The target here is TnpV from Kocuria, and the sequence shown may be only one domain of it. The binder is a 68-residue minibinder made of three helices.

Target sequence: MNTYGKTAQQNWMTLAPSAYQQIENPEQHFTMLGQDAMAQVQQLQTQIAGPDPMDEGYLQKVGRLQAAKNQAEEVVRENLLTPPRESWETTEEPEEETDETFQAIQAMHRAALELEDETDRA

Starting binder sequence: SRAEIRRLQELIAMAETAMRRLRDRIEAGRTKAVARFARSQGSKSPHLLWHMVQHYLIVFRRRLAQLQ

This is the structural model for those sequences.
């Protein structure tokens, strides 16, 4: 498990302890999440850093790439490695269905099942 | 295939949007409809529903990486 996965695991245990206890295989889950986070940092670091400037020295390049990595890590930590904080109290609002979001989740569920079926047949 | 790649890119975008919308509701405490939907999907809570969508996102990204 990489450092991103370990960070996420600690965040779940702190911010979402009941959800953490419901994860069937936490080591596998956070290993996969950490690998995805690493890939996203590398992709975003490349986007932030951009092409090499003309006449850039070695130390200037190292500094630029490290700054880009730090920025990428901040984004990924917020978006992937930090779960919503669990709340035991729900604000009162009229019951209301959000068709668009719920329909999207159902479509994702169907797509995930199709991918699993393809894997099982292989 | 390019069609499978485009479908996965759409699924990834949908997952990212759903996670943001679910997070906003969970952190605002506006979860009554989300909790009802979560039960219909086999999830015990709105937070676990968010986690399930994150799992779909990881699966779709891994599959996309295999096709590229």
């Amino acid at each position: 498990m990489n450092t991103y996965g370990k960070t996420a695991q600690q965040n779940w245990m702190t911010l979402a302890p009941s959800a953490y206890q419901q994860i069937e295989n936490p080591e596998q889950h956070f290993t996969m999440l950490g690998q995805d986070a690493m890939a996203q940092v590398q992709q975003l670091q490349t986007q932030i850093a951009g092409p090499d400037p003309m006449d850039e020295g070695y130390l200037q390049k190292v500094g630029r790439l490290q700054a880009a990595k730090n920025q990428a890590e901040e984004v990924v930590r917020e978006n992937l490695l930090t779960p919503p904080r669990e709340s035991w109290e729900t604000t009162e609002e009229p019951e209301e269905e959000t068709d668009e979001t719920f329909q999207a989740i159902q479509a994702m569920h169907r797509a995930a099942l199709e991918l699993e079926d393809e894997t099982d047949r292989a | 295939s390019r069609a499978e790649i485009r479908r996965l890119q759409e699924l990834i975008a949908m997952a990212e949007t759903a996670m943001r919308r679910l997070r906003d509701r969970i952190e605002a405490g506006r979860t009554k409809a989300v909790a009802r939907f979560a039960r219909s999907q086999g999830s015990k809570s709105p937070h676990l529903l968010w986690h399930m969508v994150q799992h779909y996102l990881i699966v779709f990204r891994r599959r996309l990486a295999q096709l590229q």

The site is mostly helical. On the target, Phe102, Ile105, Met108, Ala111, Ala112 and Leu115 form a greasy strip along one helix, with His109 beside them. Trp12 and Ala19 add a second nonpolar patch, and a loop through Thr82, Pro83, Pro84 and Arg85 borders it. Acidic residues are plentiful, including Asp36, Glu93 and Glu95. The starting binder covers the strip with nonpolar side chains from all three helices and places several arginines near the acids.

The structures and the direction of every binding change below are computed predictions, and no measurement has confirmed them. Each candidate is compared with the parent sequence, meaning the best design so far.

### Candidate 1: leucine 49 to methionine

Leu49 is in the binder's helix 3 and packs against the target's Ile105. The edit swaps one nonpolar side chain for a longer, more flexible one.

The Leu49 to methionine variant is predicted to bind the target far worse. The model finds no reliable placement for it, so there are no new contacts to read. Both side chains are nonpolar, and the contacts alone don't explain so large a drop. The parent sequence stays as it was.

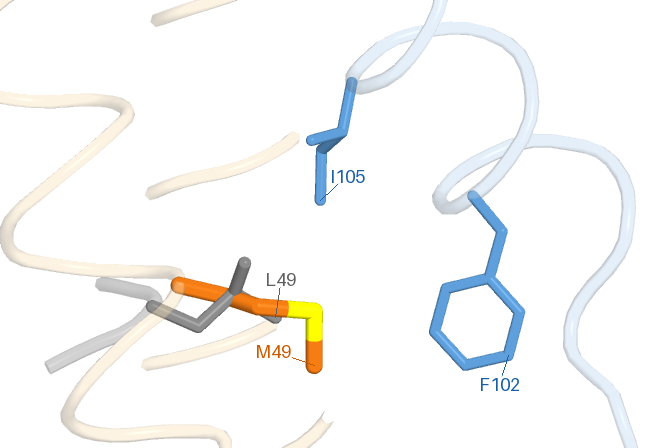
Leucine 49 to methionine near the target's Phe102 and Ile105, with the variant laid onto the earlier pose; the old side chain is gray, the new one orange and the target's residues blue. The close-ups each come from a single predicted structure, whose polar contacts are dashed; only those that persist from model to model count as bonds in the text.

### Candidate 2: lysine 32 to proline

Lys32 is in the binder's helix 2, where it lies against the target's Glu95.

According to the prediction, lysine 32 to proline makes the binder worse at holding the target. The modelled complex is too uncertain to assign contacts to Pro32. A likely factor is the loss of a positive charge beside an acidic residue. The parent sequence is unchanged.

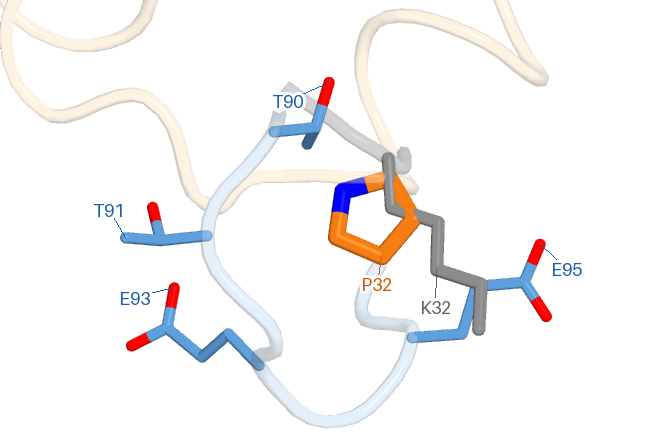
Lysine 32 to proline, laid onto the earlier pose, with the target's Thr90, Thr91, Glu93 and Glu95.

### Candidate 3: lysine 32 to arginine, tyrosine 56 to aspartate

Lys32 still packs on the target's Glu95. Tyr56, in helix 3, packs on the target's Met108, His109 and Ala112 and hydrogen-bonds to His109.

According to the structural model, this pair of edits greatly increases binding to the target. Arg32 now hydrogen-bonds to Glu93 through its backbone. Asp56 keeps the hydrogen bond to His109 and the packing on His109 and Ala112, but gives up Met108. Elsewhere, the binder's Ala18 and Leu22 gain contact with Ile105 and Glu27 gains Pro84, while Leu49 loses Ile105. A small acidic group probably suits His109, but the edits came together, so neither can claim the gain. Both carry forward into the new parent sequence.

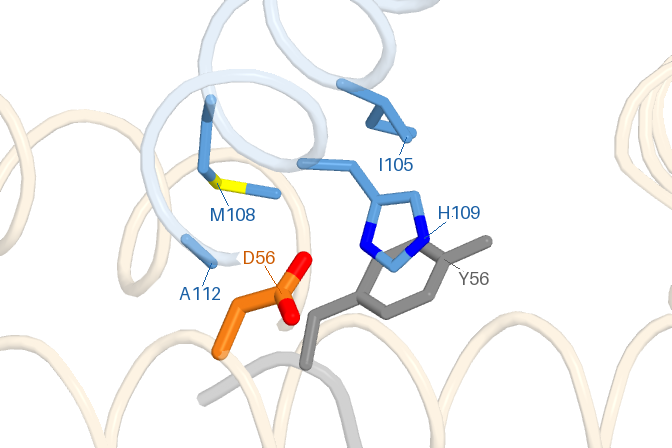
Tyrosine 56 to aspartate beside the target's Ile105, Met108, His109 and Ala112.

### Candidate 4: glutamine 41 to glutamate, methionine 52 to leucine

Gln41, in helix 2, only grazes the target's Gln106. Met52, in helix 3, packs on His109.

The double variant is predicted to bind the target far worse. Neither new side chain can be given contacts, because the model can't place the complex with any certainty. One edit adds a negative charge and the other changes a nonpolar shape, and this test can't separate them. The parent sequence holds.

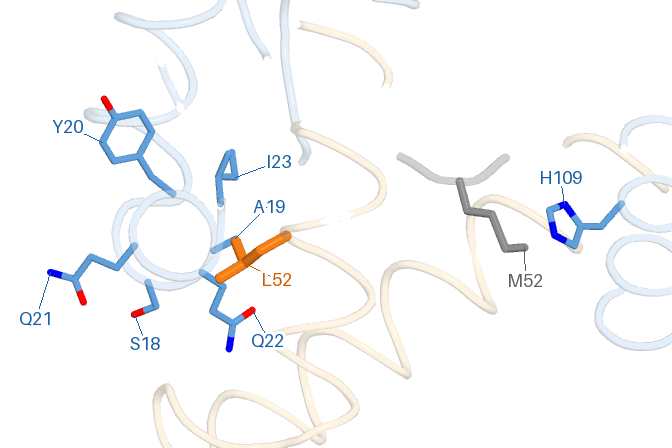
Methionine 52 to leucine, laid onto the earlier pose, with the target's Ser18 to Ile23 and His109.

### Candidate 5: leucine 11 to glutamate, glutamate 27 to proline

Both positions are in helix 1. Leu11 packs on the target's Met108 and Ala111. Glu27 packs on Pro84 and Arg85, and its side chain hydrogen-bonds to the backbone of Arg85.

According to the prediction, this pair makes the binder much worse at holding the target. No trustworthy pose emerges. Glu11 would put a charge against a nonpolar patch, and Pro27 can't offer the acidic group that Glu27 had. Either could plausibly hurt, and the parent sequence remains in place.

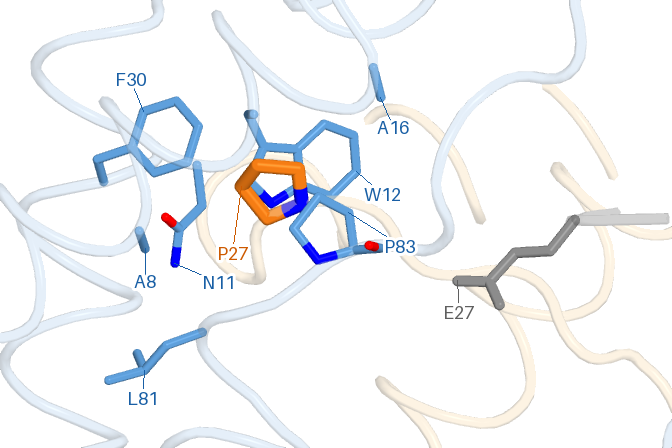
Glutamate 27 to proline, laid onto the earlier pose, with the target's Ala8, Asn11, Trp12, Ala16, Phe30, Leu81 and Pro83.

### Candidate 6: glutamate 27 to aspartate

Here Glu27 changes alone. It still packs on Pro84 and Arg85 and hydrogen-bonds to the backbone of Arg85. Aspartate keeps the charge but is one carbon shorter.

According to the structural model, glutamate 27 to aspartate strongly decreases binding to the target. The new contacts can't be read with confidence. The shorter reach is the likely problem, since the charge is the same. The edit isn't kept.

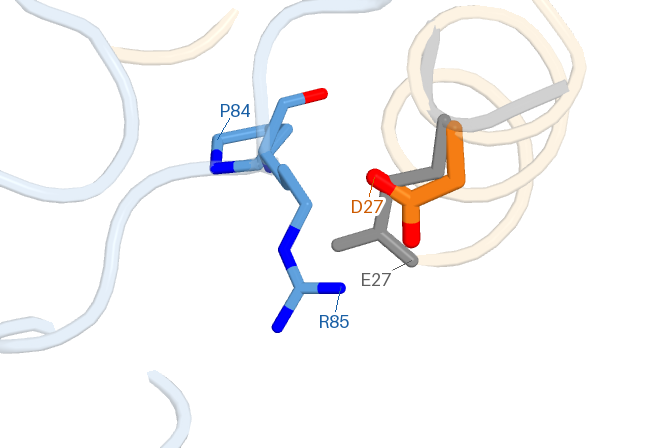
Glutamate 27 to aspartate, laid onto the earlier pose, near the target's Pro84 and Arg85.

### Candidate 7: methionine 14 to tyrosine

Met14 sits in helix 1 and packs on the target's Ala104.

The Met14 to tyrosine variant is predicted to bind the target far worse. The model offers no dependable position for the new ring. Tyrosine is bulkier and more polar than methionine, which may not suit this contact. The parent sequence keeps Met14.

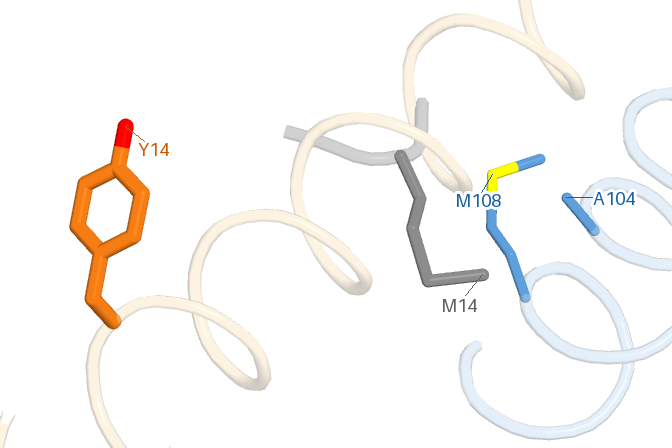
Methionine 14 to tyrosine, laid onto the earlier pose, with the target's Ala104 and Met108.

### Candidate 8: arginine 23 to methionine, threonine 31 to histidine

Arg23, in helix 1, packs on the target's Pro84, and its side chain hydrogen-bonds to the backbone of Glu78, Thr82 and Pro83. Thr31, in helix 2, hydrogen-bonds to Glu93 through its own backbone.

According to the prediction, these edits make the binder far worse at holding the target. The complex can't be modelled reliably. Methionine can't replace arginine's side-chain hydrogen bonds, a probable cost, though the share due to His31 is unknown. The parent sequence doesn't change.

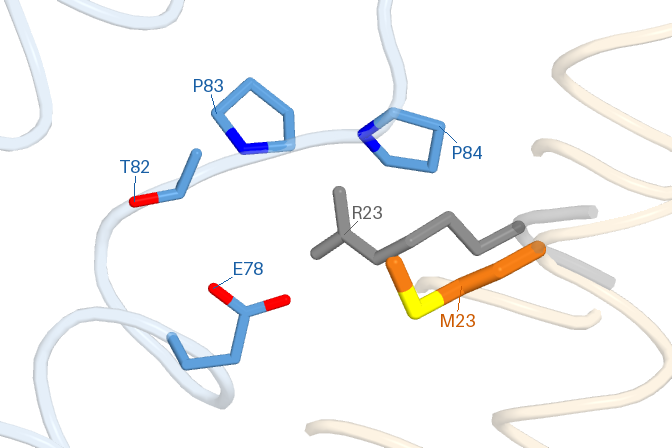
Arginine 23 to methionine, laid onto the earlier pose, with the target's Glu78, Thr82, Pro83 and Pro84.

### Candidate 9: arginine 63 to isoleucine

Arg63 is in helix 3 and packs on the target's Leu115.

According to the structural model, arginine 63 to isoleucine sharply decreases binding to the target. Ile63 has no well-defined contacts in the prediction. Isoleucine is nonpolar like Leu115, so that contact alone doesn't explain the loss; the missing positive charge may matter on such an acidic target. Arg63 stays.

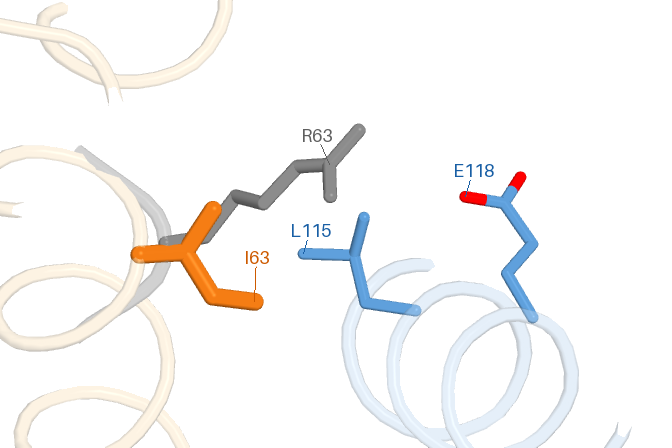
Arginine 63 to isoleucine, laid onto the earlier pose, with the target's Leu115 and Glu118.

### Candidate 10: alanine 65 to glutamate

Ala65, near the end of helix 3, packs on the target's Gln43.

The Ala65 to glutamate variant is predicted to bind the target far worse. Where Glu65 would settle is unclear from the model. It is larger than alanine and adds negative charge, and either may be unwelcome here. The edit is dropped.

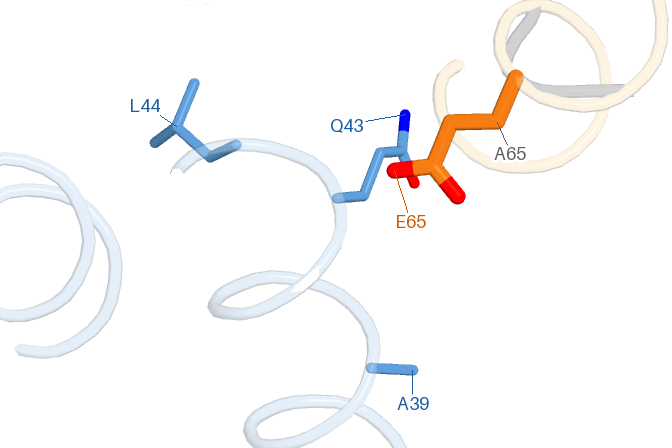
Alanine 65 to glutamate, laid onto the earlier pose, with the target's Ala39, Gln43 and Leu44.

### Candidate 11: arginine 25 to leucine, phenylalanine 60 to tyrosine

Arg25, in helix 1, makes only slight contact with the target's Glu96 and Thr98. Phe60, in helix 3, packs on Met108, Ala111, Ala112 and Leu115.

According to the prediction, the two edits make the binder far worse at holding the target. Contacts for Leu25 and Tyr60 remain unresolved. Tyrosine would bring a polar hydroxyl to a nonpolar patch, a possible reason, but the lost arginine charge could also contribute. The parent sequence is kept.

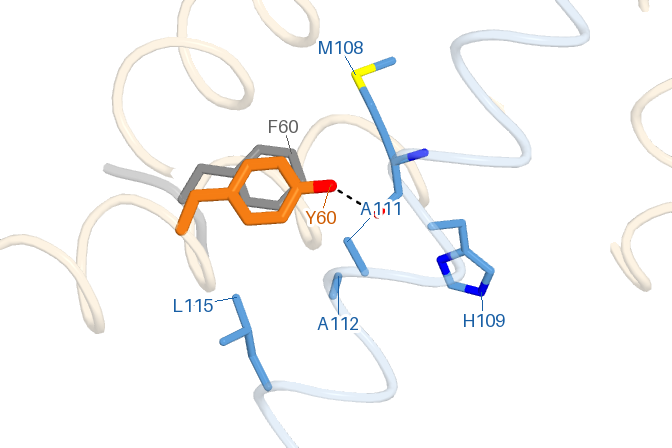
Phenylalanine 60 to tyrosine with the target's Met108, His109, Ala111, Ala112 and Leu115.

### Candidate 12: alanine 18 to glutamate, arginine 62 to tyrosine

Ala18, in helix 1, packs on the target's Ile105. Arg62, in helix 3, forms a salt bridge with Asp36.

According to the structural model, this combination greatly decreases binding to the target. The prediction gives no firm arrangement of the two chains. Glu18 would set a charge against a nonpolar residue, and Tyr62 can't form the salt bridge; both are plausible costs that can't be told apart. Neither edit is adopted.

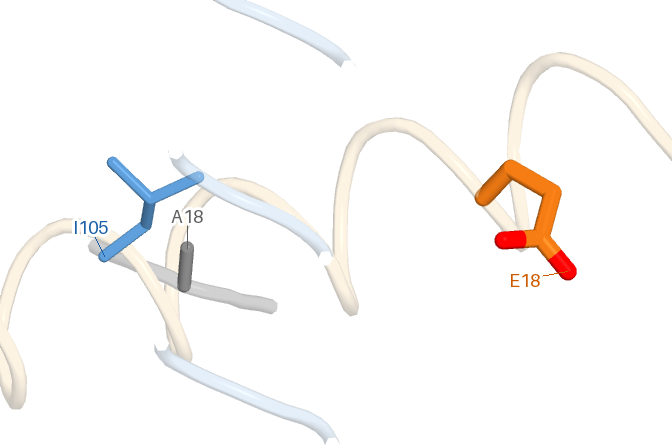
Alanine 18 to glutamate, laid onto the earlier pose, near the target's Ile105.

### Candidate 13: valine 34 to leucine

Val34 is in helix 2 and packs on the target's Phe102. The edit makes a nonpolar side chain slightly larger.

The Val34 to leucine variant is predicted to bind the target better. Leu34 still packs on Phe102, and its extra size may help it cover that ring. The gain comes despite lost contacts elsewhere: Ala33's backbone hydrogen bond to Glu93, Gln54's hydrogen bond to the backbone of Asn79, and Ala65's packing on Gln43. Leu34 joins Arg32 and Asp56 in the parent sequence.

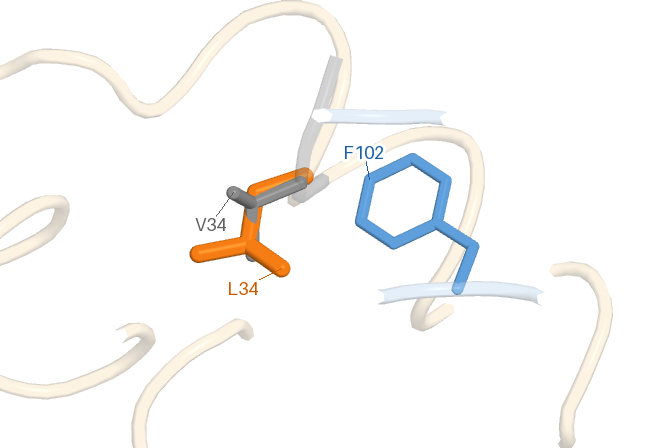
Valine 34 to leucine against the target's Phe102.

### Candidate 14: glutamine 41 to glutamate, methionine 52 to leucine

This pair returns, now alongside Leu34. Gln41 still only brushes the target's Gln106, and Met52 still packs on His109.

According to the prediction, the pair makes the binder far worse at holding the target. Again the model leaves the new contacts undefined. The added negative charge may be unhelpful near an acid-rich target, but the two effects remain tangled. The parent sequence carries on unaltered.

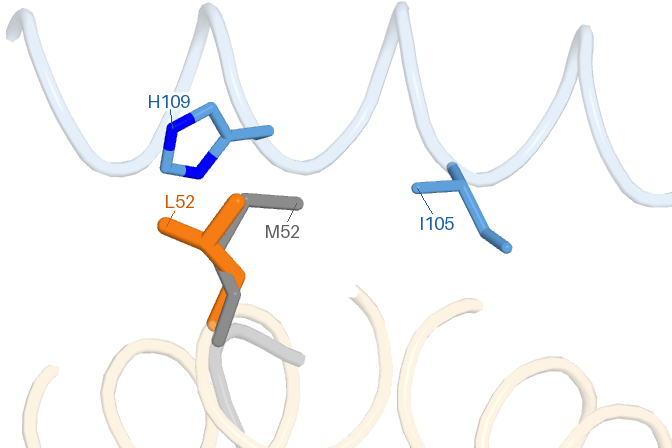
Methionine 52 to leucine, laid onto the earlier pose, with the target's Ile105 and His109.

### Candidate 15: glutamate 16 to glutamine, tryptophan 50 to tyrosine

Glu16, in helix 1, has no steady contact with the target. Trp50, in helix 3, packs on the target's Trp12, Pro83 and Pro84.

According to the structural model, the two edits strongly decrease binding to the target. Gln16 still has no lasting contact, while Tyr50 loses all three partners and just skims Asn79. Contacts from the binder's Arg30, Lys44 and Ser45 go too. Tyrosine's smaller ring probably covers this patch less well, though Gln16 isn't ruled out. Trp50 and Glu16 stay.

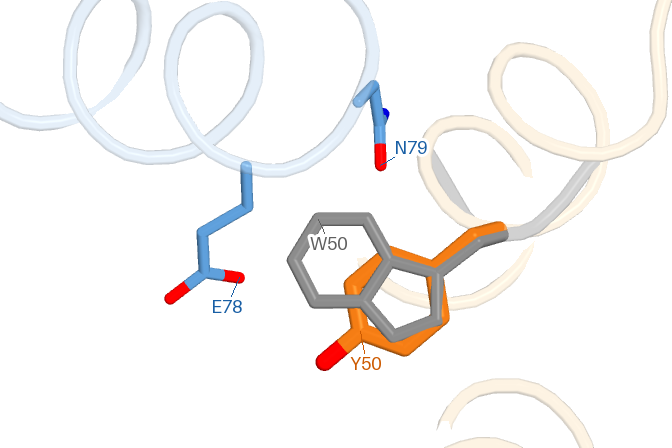
Tryptophan 50 to tyrosine, with the old binder laid onto the new pose, near the target's Glu78 and Asn79.

### Candidate 16: glutamine 41 to glutamate

Now Gln41 changes alone, from its marginal contact with the target's Gln106.

The Gln41 to glutamate variant is predicted to bind the target worse. Yet Glu41 gains a hydrogen bond to Gln106, Ala33's backbone bonds to Glu93 again, and Gln54 regains the backbone of Asn79. The contacts don't explain the result; added negative charge facing an acidic target is one possible reason. Gln41 is retained.

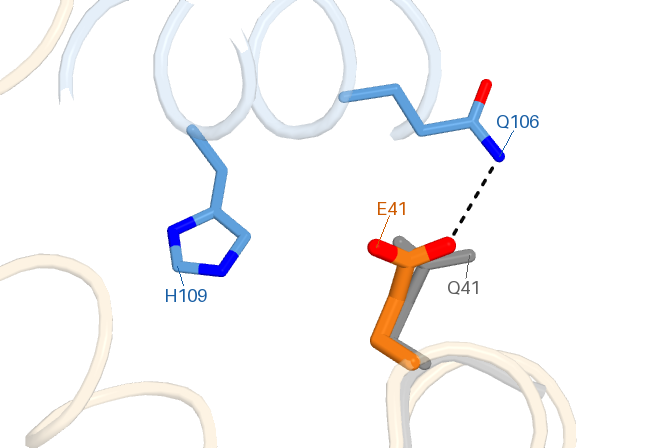
Glutamine 41 to glutamate with the target's Gln106 and His109.

### Candidate 17: phenylalanine 60 to leucine

Phe60 packs on the target's Met108, Ala111, Ala112 and Leu115. This edit stays nonpolar but removes the ring.

According to the prediction, phenylalanine 60 to leucine makes the binder worse at holding the target. Leu60 keeps only Met108. New polar contacts appear elsewhere, including a salt bridge from Arg25 to Asp99, but they don't seem to make up for it. The smaller side chain likely covers too little of the patch. The parent sequence keeps Phe60.

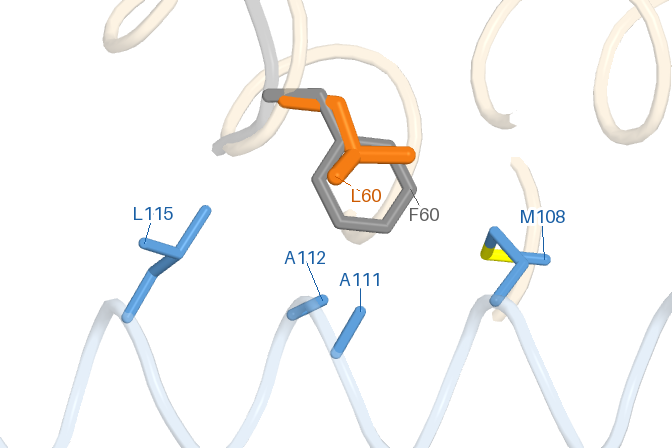
Phenylalanine 60 to leucine with the target's Met108, Ala111, Ala112 and Leu115.

### Candidate 18: glutamate 27 to aspartate

This edit also returns on the newer parent sequence. Glu27 packs on the target's Pro84 and Arg85 and hydrogen-bonds to the backbone of Arg85.

According to the structural model, glutamate 27 to aspartate again decreases binding to the target by a large margin. This time the pose is readable: Asp27 has only faint contact with Pro84 and Arg85, and the hydrogen bond is gone. Arg21 and Gln41 gain contacts, but His47 loses Trp12. The shorter side chain probably can't reach as well. Glu27 stays.

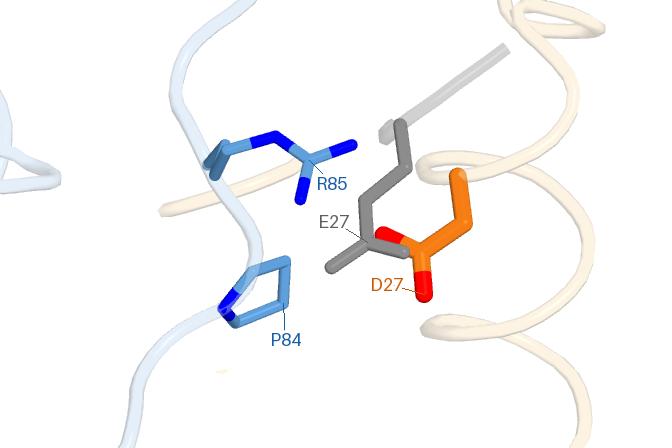
Glutamate 27 to aspartate near the target's Pro84 and Arg85.

### Where the design ends up

The best design is the parent sequence carrying lysine 32 to arginine, tyrosine 56 to aspartate and valine 34 to leucine. It is predicted to bind far better than the starting design.

Final binder sequence: SRAEIRRLQELIAMAETAMRRLRDRIEAGRTRALARFARSQGSKSPHLLWHMVQHDLIVFRRRLAQLQ

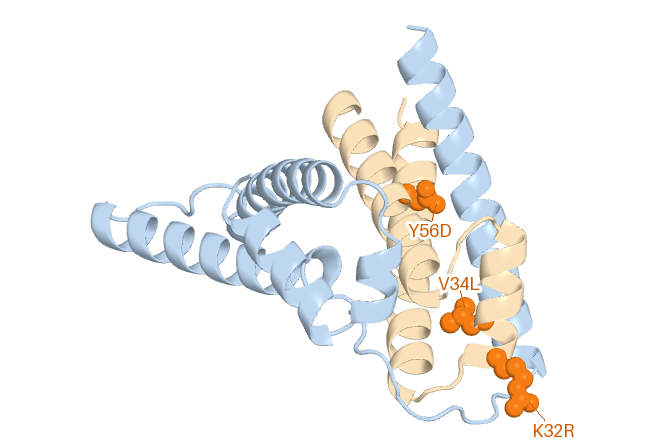
The whole final complex, with the target pale blue, the binder pale orange, and the side chains that differ from the start as orange spheres.

### What this target wants from a binder

The predictions favor nonpolar side chains of the right size along the target's Phe102 to Leu115 strip. Position 60 wants phenylalanine: leucine alone is worse, and tyrosine fails in company with another edit. Position 34 favors leucine over valine against Phe102, and position 14 favors methionine over tyrosine. Leu49 is also best left alone, though its contacts don't say why. Trp50 looks valuable over Trp12 and the prolines, with the caveat that its replacement was tested alongside a second edit.

Around the loop, position 27 wants glutamate, with both its acid and its length. Arg23 is probably worth keeping for its hydrogen bonds to the loop's backbone, although it was never tested alone. Beside His109, aspartate at 56 works well in combination with arginine at 32, but their separate contributions are unknown.

Be wary of adding negative charge. Glutamate at 41 or 65 is predicted to hurt on its own, and at 11 or 18 it appears only in losing pairs. Keep Arg63, and preferably Arg62, which pairs with Asp36. Finally, don't judge an edit by contacts gained: glutamate at 41 adds hydrogen bonds and is still predicted to bind worse.